# Designing a nanobody against uroporphyrin-III C-methyltransferase

Target, uroporphyrin-III C-methyltransferase (possibly a single domain): MEHGIRIERVYSLAPGETGYRILVDRLWPRGISKAKLALDFWAKDLAPTPELRKWFSHRADRFEEFQTRYLAQLDAYDGANNFCTMCSDVLRNHDVLLLYAAKDEHNNQAVVLQAWLRQRLHR

Starting nanobody, numbered sequentially along the chain: QVQLVESGGGLVRTGGSLRLSCAASGSFSSGELIKWYRQAPGLQREWIATILGFRKIKYASSVEGRFTGSRENEETVYLYLNNLEPEDTAVYYCEVLTLRPSGNYWGQGTQVTVSS

Structure prediction before any mutation:
Amino acid sequence: MEHGIRIERVYSLAPGETGYRILVDRLWPRGISKAKLALDFWAKDLAPTPELRKWFSHRADRFEEFQTRYLAQLDAYDGANNFCTMCSDVLRNHDVLLLYAAKDEHNNQAVVLQAWLRQRLHR
Amino acid sequence: QVQLVESGGGLVRTGGSLRLSCAASGSFSSGELIKWYRQAPGLQREWIATILGFRKIKYASSVEGRFTGSRENEETVYLYLNNLEPEDTAVYYCEVLTLRPSGNYWGQGTQVTVSS
């Protein structure tokens, strides 16, 4: 249990940053090649739905409601248990590194997913 | 639905090499956790390797340095068995854990026999 769940913006990612890299966006980040990102898993289905993302529109005043609706999406996701199992296996030897593209480092989907995952894994 | 078929097993002499494959009828792209196991006659199934996404692989100590896993594409995973010993004789299985649709799938296995 020495490994943890970390968050990093894709545009701030240092070369050689360690961890199992999970992208939590439905669209590929602009201006970053697959080779540069060196992604381990693209979690498109865990990213907010296009409807929820469009409604949220990165508005800080909507983040509390966004969090509520996104947590409901995650709880209803058919693959939620298997995703947690995958992350548990990863955490035995690596950090989980949740990657996102949004400019707001505090009010984004990766923050919500990190909290959700920590609760599901008792971390 | 995902159907898995292992192949590449066979009879090989001590010190020889084999390449096992695990081919899916569907895609592995949904973020699968892919594991290799083996089971020798009369023994419990033994975990031997985990392929974590596209780039990270963990091995059991019993095979580390001799076996190499790889994920070649979204439908096929390989396990390269080098410097084989009679103790490596077993049926080799792959297991895939999927996220869309959510599931846990096993292949039928492929026999590896290592002769003296």
């Amino acid at each position: 249990m020495e490994h943890g769940i970390r968050i990093e913006r894709v545009y701030s990612l240092a070369p050689g940053e360690t961890g199992y890299r999970i992208l939590v966006d439905r669209l590929w980040p602009r201006g970053i090649s697959k080779a540069k990102l060196a992604l381990d898993f693209w979690a498109k289905d865990l990213a907010p739905t296009p409807e929820l993302r469009k409604w949220f529109s990165h508005r800080a005043d909507r983040f509390e409601e966004f969090q509520t609706r996104y947590l409901a999406q995650l709880d209803a996701y058919d693959g939620a248990n298997n995703f947690c199992t995958m992350c548990s296996d990863v955490l035995r030897n690596h950090d989980v590194l949740l990657l996102y593209a949004a400019k707001d480092e505090h009010n984004n989907q990766a923050v919500v997913l990190q909290a959700w995952l920590r609760q599901r894994l008792h971390r | 639905q995902v159907q898995l078929v292992e192949s590449g097993g066979g009879l090989v002499r001590t010190g020889g090499s084999l390449r096992l494959s695990c081919a899916a009828s569907g895609s592995f792209s949904s973020g699968e956790l892919i594991k290799w196991y083996r089971q020798a006659p009369g023994l419990q199934r033994e975990w031997i390797a985990t392929i974590l996404g596209f780039r990270k692989i963990k091995y059991a100590s019993s095979v580390e340095g001799r076996f190499t896993g790889s994920r070649e594409n979204e439908e096929t995973v390989y396990l390269y068995l080098n410097n084989l010993e009679p103790e490596d004789t077993a049926v080799y299985y792959c297991e895939v854990l999927t996220l869309r649709p959510s599931g846990n799938y096993w292949g039928q296995g492929t026999q590896v026999t290592v002769s003296s």

All structures and binding outcomes here are computed predictions, with no measurement behind them.

## 1. L52M/R55M/L97N

In the starting design, our initial reference, Leu52 of CDR2 rested on the target's Tyr20. The binder's Arg55 formed a salt bridge with Asp40 and a hydrogen bond to the Ala38 backbone, but lay near the like-charged Arg21. Leu97 of CDR3 lay against the target's Asn82 and Thr85.

Predicted binding placed this mutant about level with the reference, which was retained. Met52 reached Tyr20, Val90 and His94, while Met55 made no lasting contact and Asn97 kept only Asn82. Gains and losses may have cancelled.

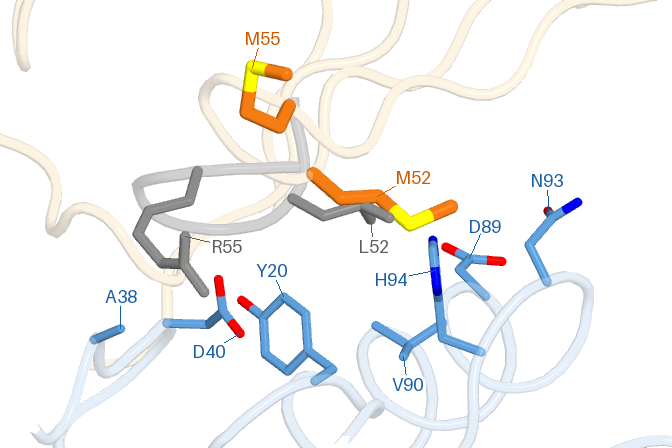
L52M/R55M near the target's Tyr20, Ala38, Asp40, Val90 and His94, with old side chains gray, new ones orange and target residues blue. In every panel, a dashed line is a polar contact in that particular model; the text counts only contacts that most of the models share.

## 2. G103Q

Gly103 of CDR3 made a backbone hydrogen bond to the target's Asn82. With glutamine there, predicted binding deteriorated sharply against the reference.

The complex could not be modelled reliably, so there were no new contacts to inspect. A backbone this close to Asn82 may leave no room for a side chain, or may need a conformation that only glycine adopts easily.

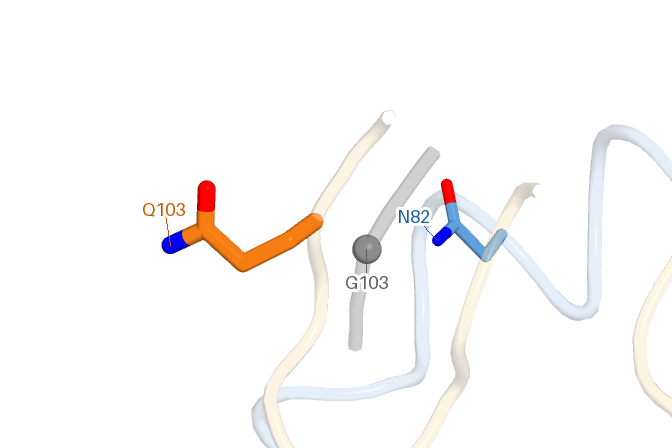
G103Q beside the target's Asn82.

## 3. G53Y

Here we examined tyrosine in place of Gly53, a CDR2 residue that only grazed the target's Tyr20 and Asp40. Modelled binding was greatly diminished.

Again no trustworthy binding geometry emerged. A light contact need not mean free space, and the ring probably crowded the interface or distorted the CDR2 turn.

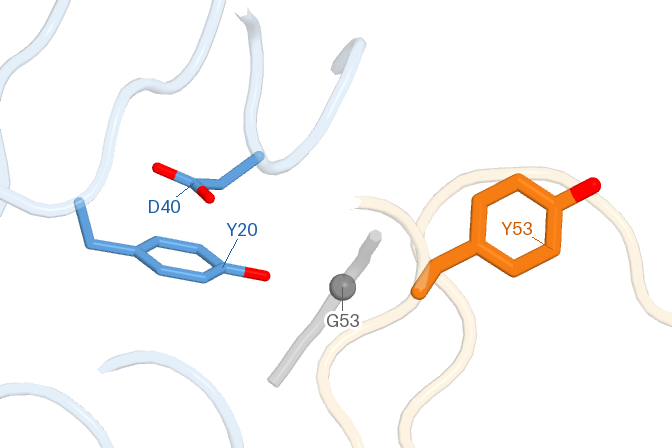
G53Y with the target's Tyr20 and Asp40.

## 4. F54Y

Phe54 of CDR2 just brushed the target's Leu39 and Asp40. The prediction put F54Y far above the reference, and this mutant took over that role.

Tyr54 settled against Leu39, Asp40 and Phe41, made a main-chain hydrogen bond with Asp40, and hydrogen-bonded to the backbone of Trp42. The only chemical difference was a hydroxyl, which likely anchored a loose ring by finding a partner in the exposed target backbone.

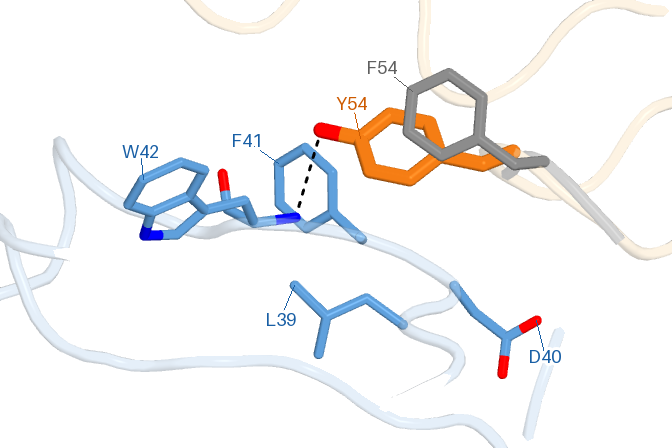
F54Y alongside the target's Leu39, Asp40, Phe41 and Trp42.

## 5. L52F/Y54S

In the new reference, Leu52 sat lightly against the target's Tyr20, Asp89 and Val90, and Tyr54 held the stretch from Leu39 to Trp42. With both replaced, computed binding fell steeply.

Phe52 pressed more closely on those three neighbours, but Ser54 had no stable partner, and the binder's Lys56 lost its packing on Asp40. Serine keeps a hydroxyl but presumably lacks the reach and surface of tyrosine. Either replacement could have contributed.

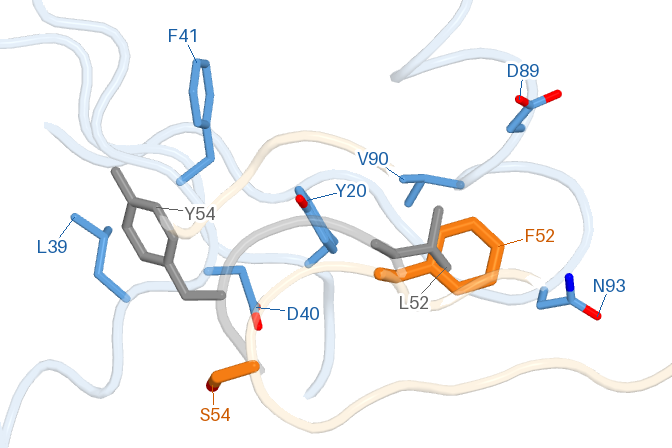
L52F/Y54S near the target's Tyr20, Leu39, Asp40, Phe41, Asp89 and Val90.

## 6. L52F

This mutant changed only Leu52, with its light contacts to the target's Tyr20, Asp89 and Val90. Predicted binding was diminished, though less than with the double replacement.

Phe52 packed against all three and made a backbone hydrogen bond to Tyr20, so the contacts do not explain the decline. The milder loss does suggest that Y54S had added a cost of its own.

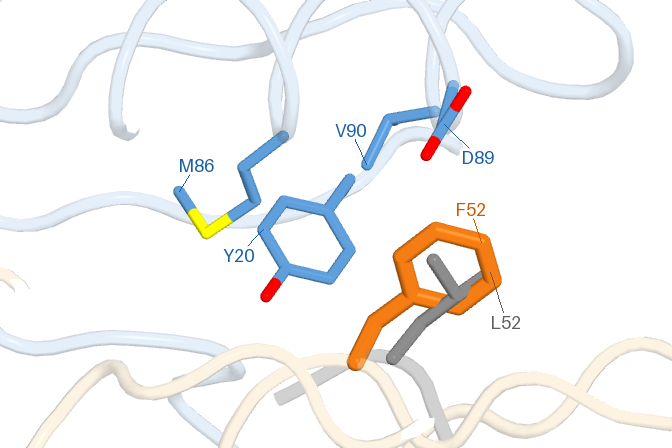
L52F among the target's Tyr20, Met86, Asp89 and Val90.

## 7. K56H/P101H

Lys56 of CDR2 lay along the target's Tyr20 and His94 and formed a salt bridge with Asp40, while Pro101 of CDR3 skimmed Asp78. The calculation placed the double histidine mutant far below the reference.

It yielded no dependable model of the complex. Histidine is shorter than lysine and mostly neutral, so losing the salt bridge is a plausible cause, but disruption of CDR3 cannot be excluded.

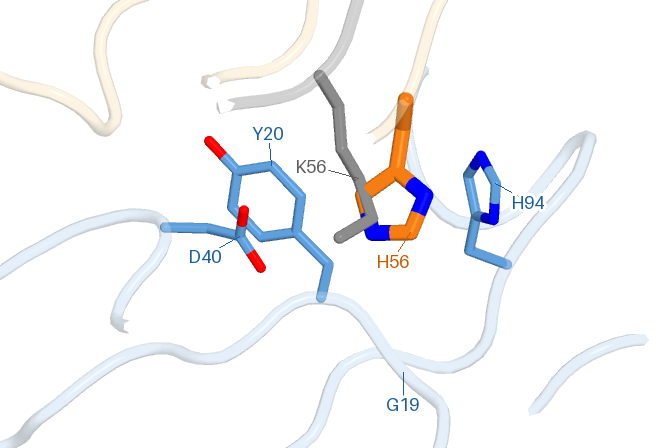
K56H with the target's Gly19, Tyr20, Asp40 and His94.

## 8. Y54S/I57V/T98L

Tyr54 engaged the target from Leu39 to Trp42, Ile57 of CDR2 had no persistent contact, and Thr98 of CDR3 bonded through its backbone to the target's Asn82. Modelled binding deteriorated severely on replacing the three.

Ser54 scarcely reached Leu39 and Asp40, Val57 stayed clear of the target, and Leu98 preserved the backbone bond. The binder's Ser102 lost a hydrogen bond to Asn82. Removal of the tyrosine was a likely contributor, although it was not isolated.

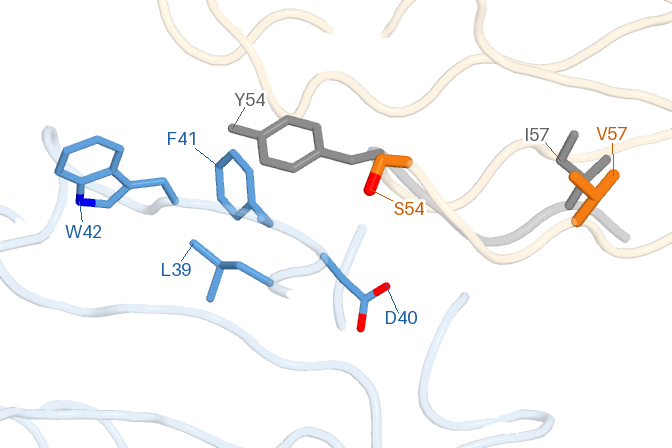
Y54S/I57V near the target's Leu39, Asp40, Phe41 and Trp42.

## 9. Y54F/R55F/R100S

Here Tyr54, on the target's Leu39 to Trp42 segment, reverted to phenylalanine. Also replaced were Arg55, now resting on Ala38, and Arg100 of CDR3, which formed a salt bridge with Asp45. Expected binding was weaker than for the reference.

Phe54 held no lasting contact, Phe55 leaned on Leu39, and Ser100 hydrogen-bonded to Asp45 and Tyr77. Given mutant 4, the missing hydroxyl at position 54 was the most likely cause.

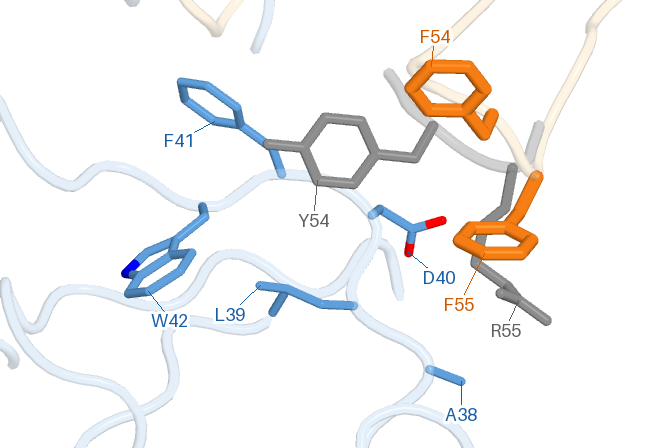
Y54F/R55F along the target's Ala38, Leu39, Asp40, Phe41 and Trp42.

## 10. E32L/L52I/R100G

Glu32 of CDR1 lay on the target's Phe41 and Met86, Leu52 lightly met Tyr20, Asp89 and Val90, and Arg100 paired with Asp45. The prediction ranked this mutant far below the reference.

Leu32 added a contact with Asn82 and Ile52 packed against Tyr20, Met86 and Asp89, but Gly100 hardly reached Asp45. The salt bridge between the binder's Lys35 and the target's Asp89 also disappeared. The added hydrophobic contact may not have repaid the loss of two ion pairs.

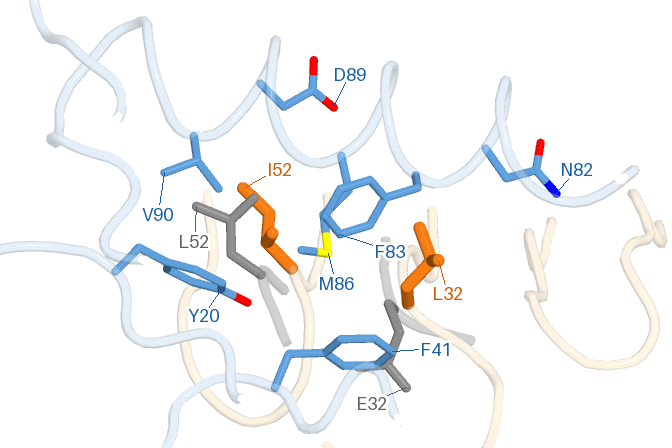
L52I/E32L near the target's Tyr20, Phe41, Asn82, Met86 and Asp89.

## 11. K58A/R100S

Lys58 of CDR2 hydrogen-bonded to the target's Asn93, and Arg100 made its salt bridge with Asp45. With both shortened, predicted binding improved, and this mutant became the reference.

Ala58 only grazed Asp89 and Asn93, while Ser100 hydrogen-bonded to Asp45 and Tyr77. Elsewhere, the binder's framework Trp47 met Arg92, Thr50 bonded to Asp89, and Leu33 moved from Asp89 onto Met86. Removing the long lysine may have let this face sit closer to the target helix, though the two replacements were not separated. The Asp45 salt bridge was evidently dispensable.

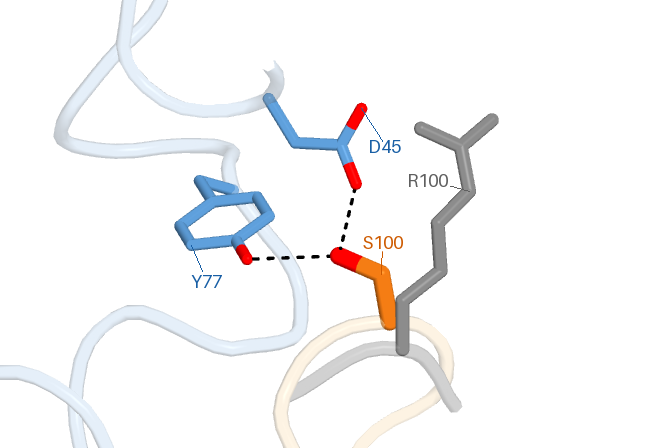
R100S with the target's Asp45 and Tyr77.

## 12. L97I/L99Y

Here we examined two CDR3 leucines: Leu97, against the target's Asn82 and Thr85, and Leu99, against Phe41, Asn82 and Phe83. Their replacement greatly diminished computed binding.

Ile97 lost Thr85, whereas Tyr99 kept all three neighbours and made a backbone hydrogen bond to Tyr77. These modest changes do not account for so large a drop. Perhaps the branching of isoleucine or the bulk of tyrosine strained a close fit.

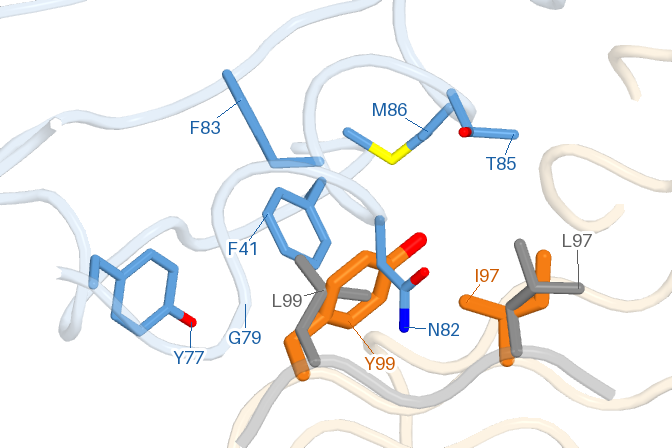
L99Y/L97I against the target's Phe41, Tyr77, Asn82, Phe83 and Thr85.

## 13. L52I

By now Leu52 was seated on the target's Tyr20 and Val90. The calculation placed its isomer, isoleucine, below the reference.

Ile52 touched the same two residues, so the contacts gave no explanation. Branching next to the backbone may suit this position less well than the shape of leucine.

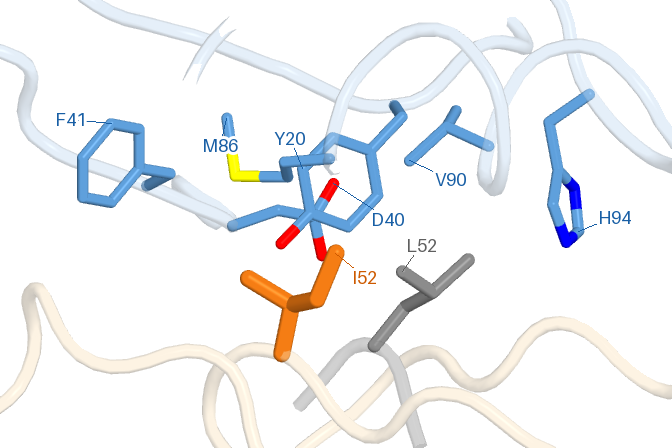
L52I near the target's Tyr20, Met86, Val90 and His94.

## 14. L52F

Phenylalanine again replaced Leu52 on the target's Tyr20 and Val90, this time with K58A/R100S present. Predicted binding deteriorated relative to the reference.

Phe52 spread onto Met86 and Asp89 as well, and once more the extra contact brought no benefit. A rigid ring may be awkward here, particularly beside the Asp89 carboxylate, whereas the flexible methionine had been tolerated within mutant 1.

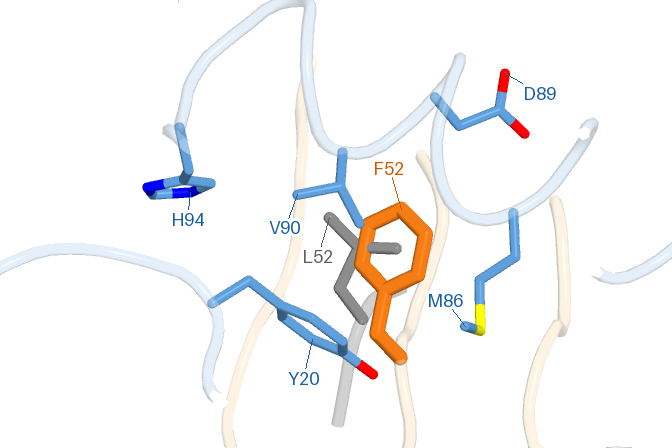
L52F among the target's Tyr20, Met86, Asp89, Val90 and His94.

## 15. L52F/I57V/T98L

Here the replacements fell on Leu52, against the target's Tyr20 and Val90; Ile57, just brushing Asn93 and His94; and Thr98, with its backbone bond to Asn82. Modelled binding was sharply diminished.

Phe52 contacted Tyr20, Asp89 and Val90, Val57 had no stable partner, and Leu98 kept the bond. The loss exceeded that from L52F alone, implicating I57V, T98L or the combination, although the contacts did not show how.

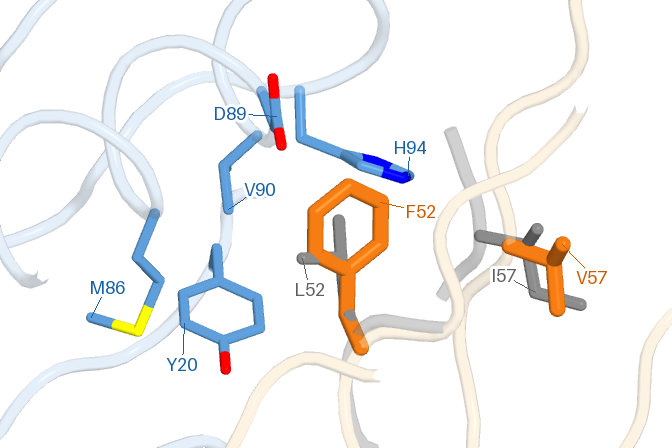
L52F/I57V near the target's Tyr20, Asp89, Val90 and His94.

## 16. G31N/I57V/P101G

All three original residues were peripheral: Gly31 of CDR1 grazed the target's Phe41, Ile57 grazed Asn93 and His94, and Pro101 grazed Asp78. Predicted binding placed this mutant above the reference, and it was carried forward.

Asn31 remained marginal, but Val57 made a backbone hydrogen bond to His94 and Gly101 made one to Asn82. Ser100 lost its bonds to Asp45 and Tyr77. Exchanging proline for glycine frees a backbone amide and loosens the loop, which may have helped CDR3 fit around Asn82, but no single replacement can be credited. This result also made T98L the likelier source of the extra loss in mutant 15.

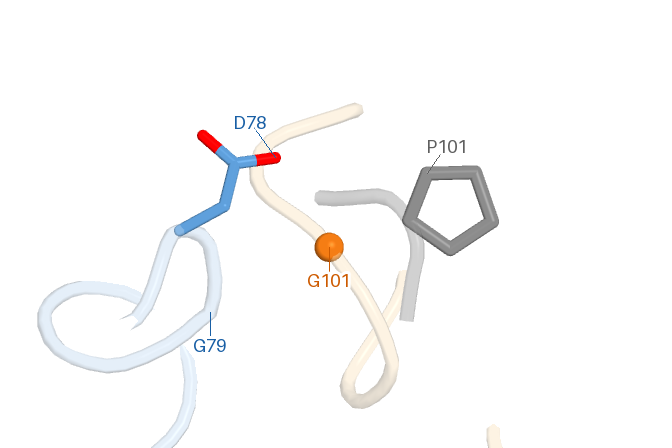
P101G beside the target's Asp78 and Gly79.

## The resulting design

Mutant 16 was the best overall, carrying G31N/F54Y/I57V/K58A/R100S/P101G. It was predicted to bind far better than the starting nanobody, with a confidently modelled interface.

Final sequence: QVQLVESGGGLVRTGGSLRLSCAASGSFSSNELIKWYRQAPGLQREWIATILGYRKVAYASSVEGRFTGSRENEETVYLYLNNLEPEDTAVYYCEVLTLSGSGNYWGQGTQVTVSS

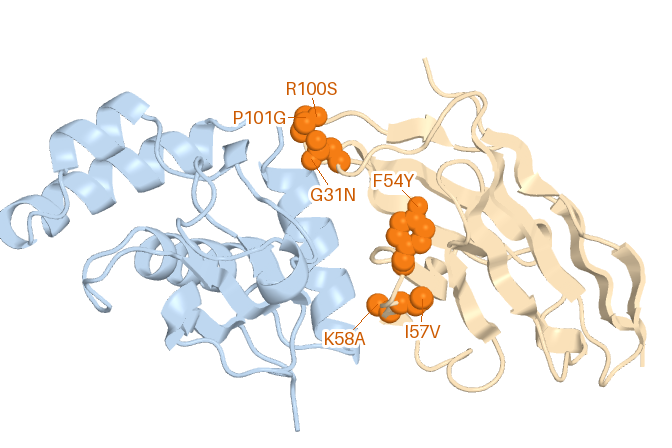
The whole final complex, with the target pale blue, the binder pale orange and side chains that differ from the start as orange spheres.

## What this target wants from a binder

The predictions favor a CDR3 whose backbone closely surrounds the target's Asn82, bonding to it through binder positions 98, 101 and 103. They favor glycine at 103 and accommodate it at 101, with Ser102 bonding to Asp78. Leucines suit position 97, against the target's Asn82 and Thr85, and position 99, against Phe41 and Met86.

Along the target helix, the preferred arrangement has the binder's Leu33 on Met86, Lys35 and Thr50 satisfying Asp89, and Trp47 against Arg92. Small residues at 58 and 100 were favored as a pair. In CDR2, the models prefer leucine at 52 against the target's Tyr20 and Val90, glycine at 53, and a lysine at 56 to pair with Asp40. Tyrosine at 54 gave the largest single predicted gain, although its contacts were no longer prominent in the final model.

The predictions argue against bulky side chains at 53 and 103, phenylalanine or isoleucine at 52, and giving up Tyr54. More tentatively, since these came only in combinations, they disfavor K56H, T98L and L97I/L99Y. Added hydrophobic contact repeatedly failed to improve predicted binding, while each gain came with new hydrogen bonds, often to or from a backbone.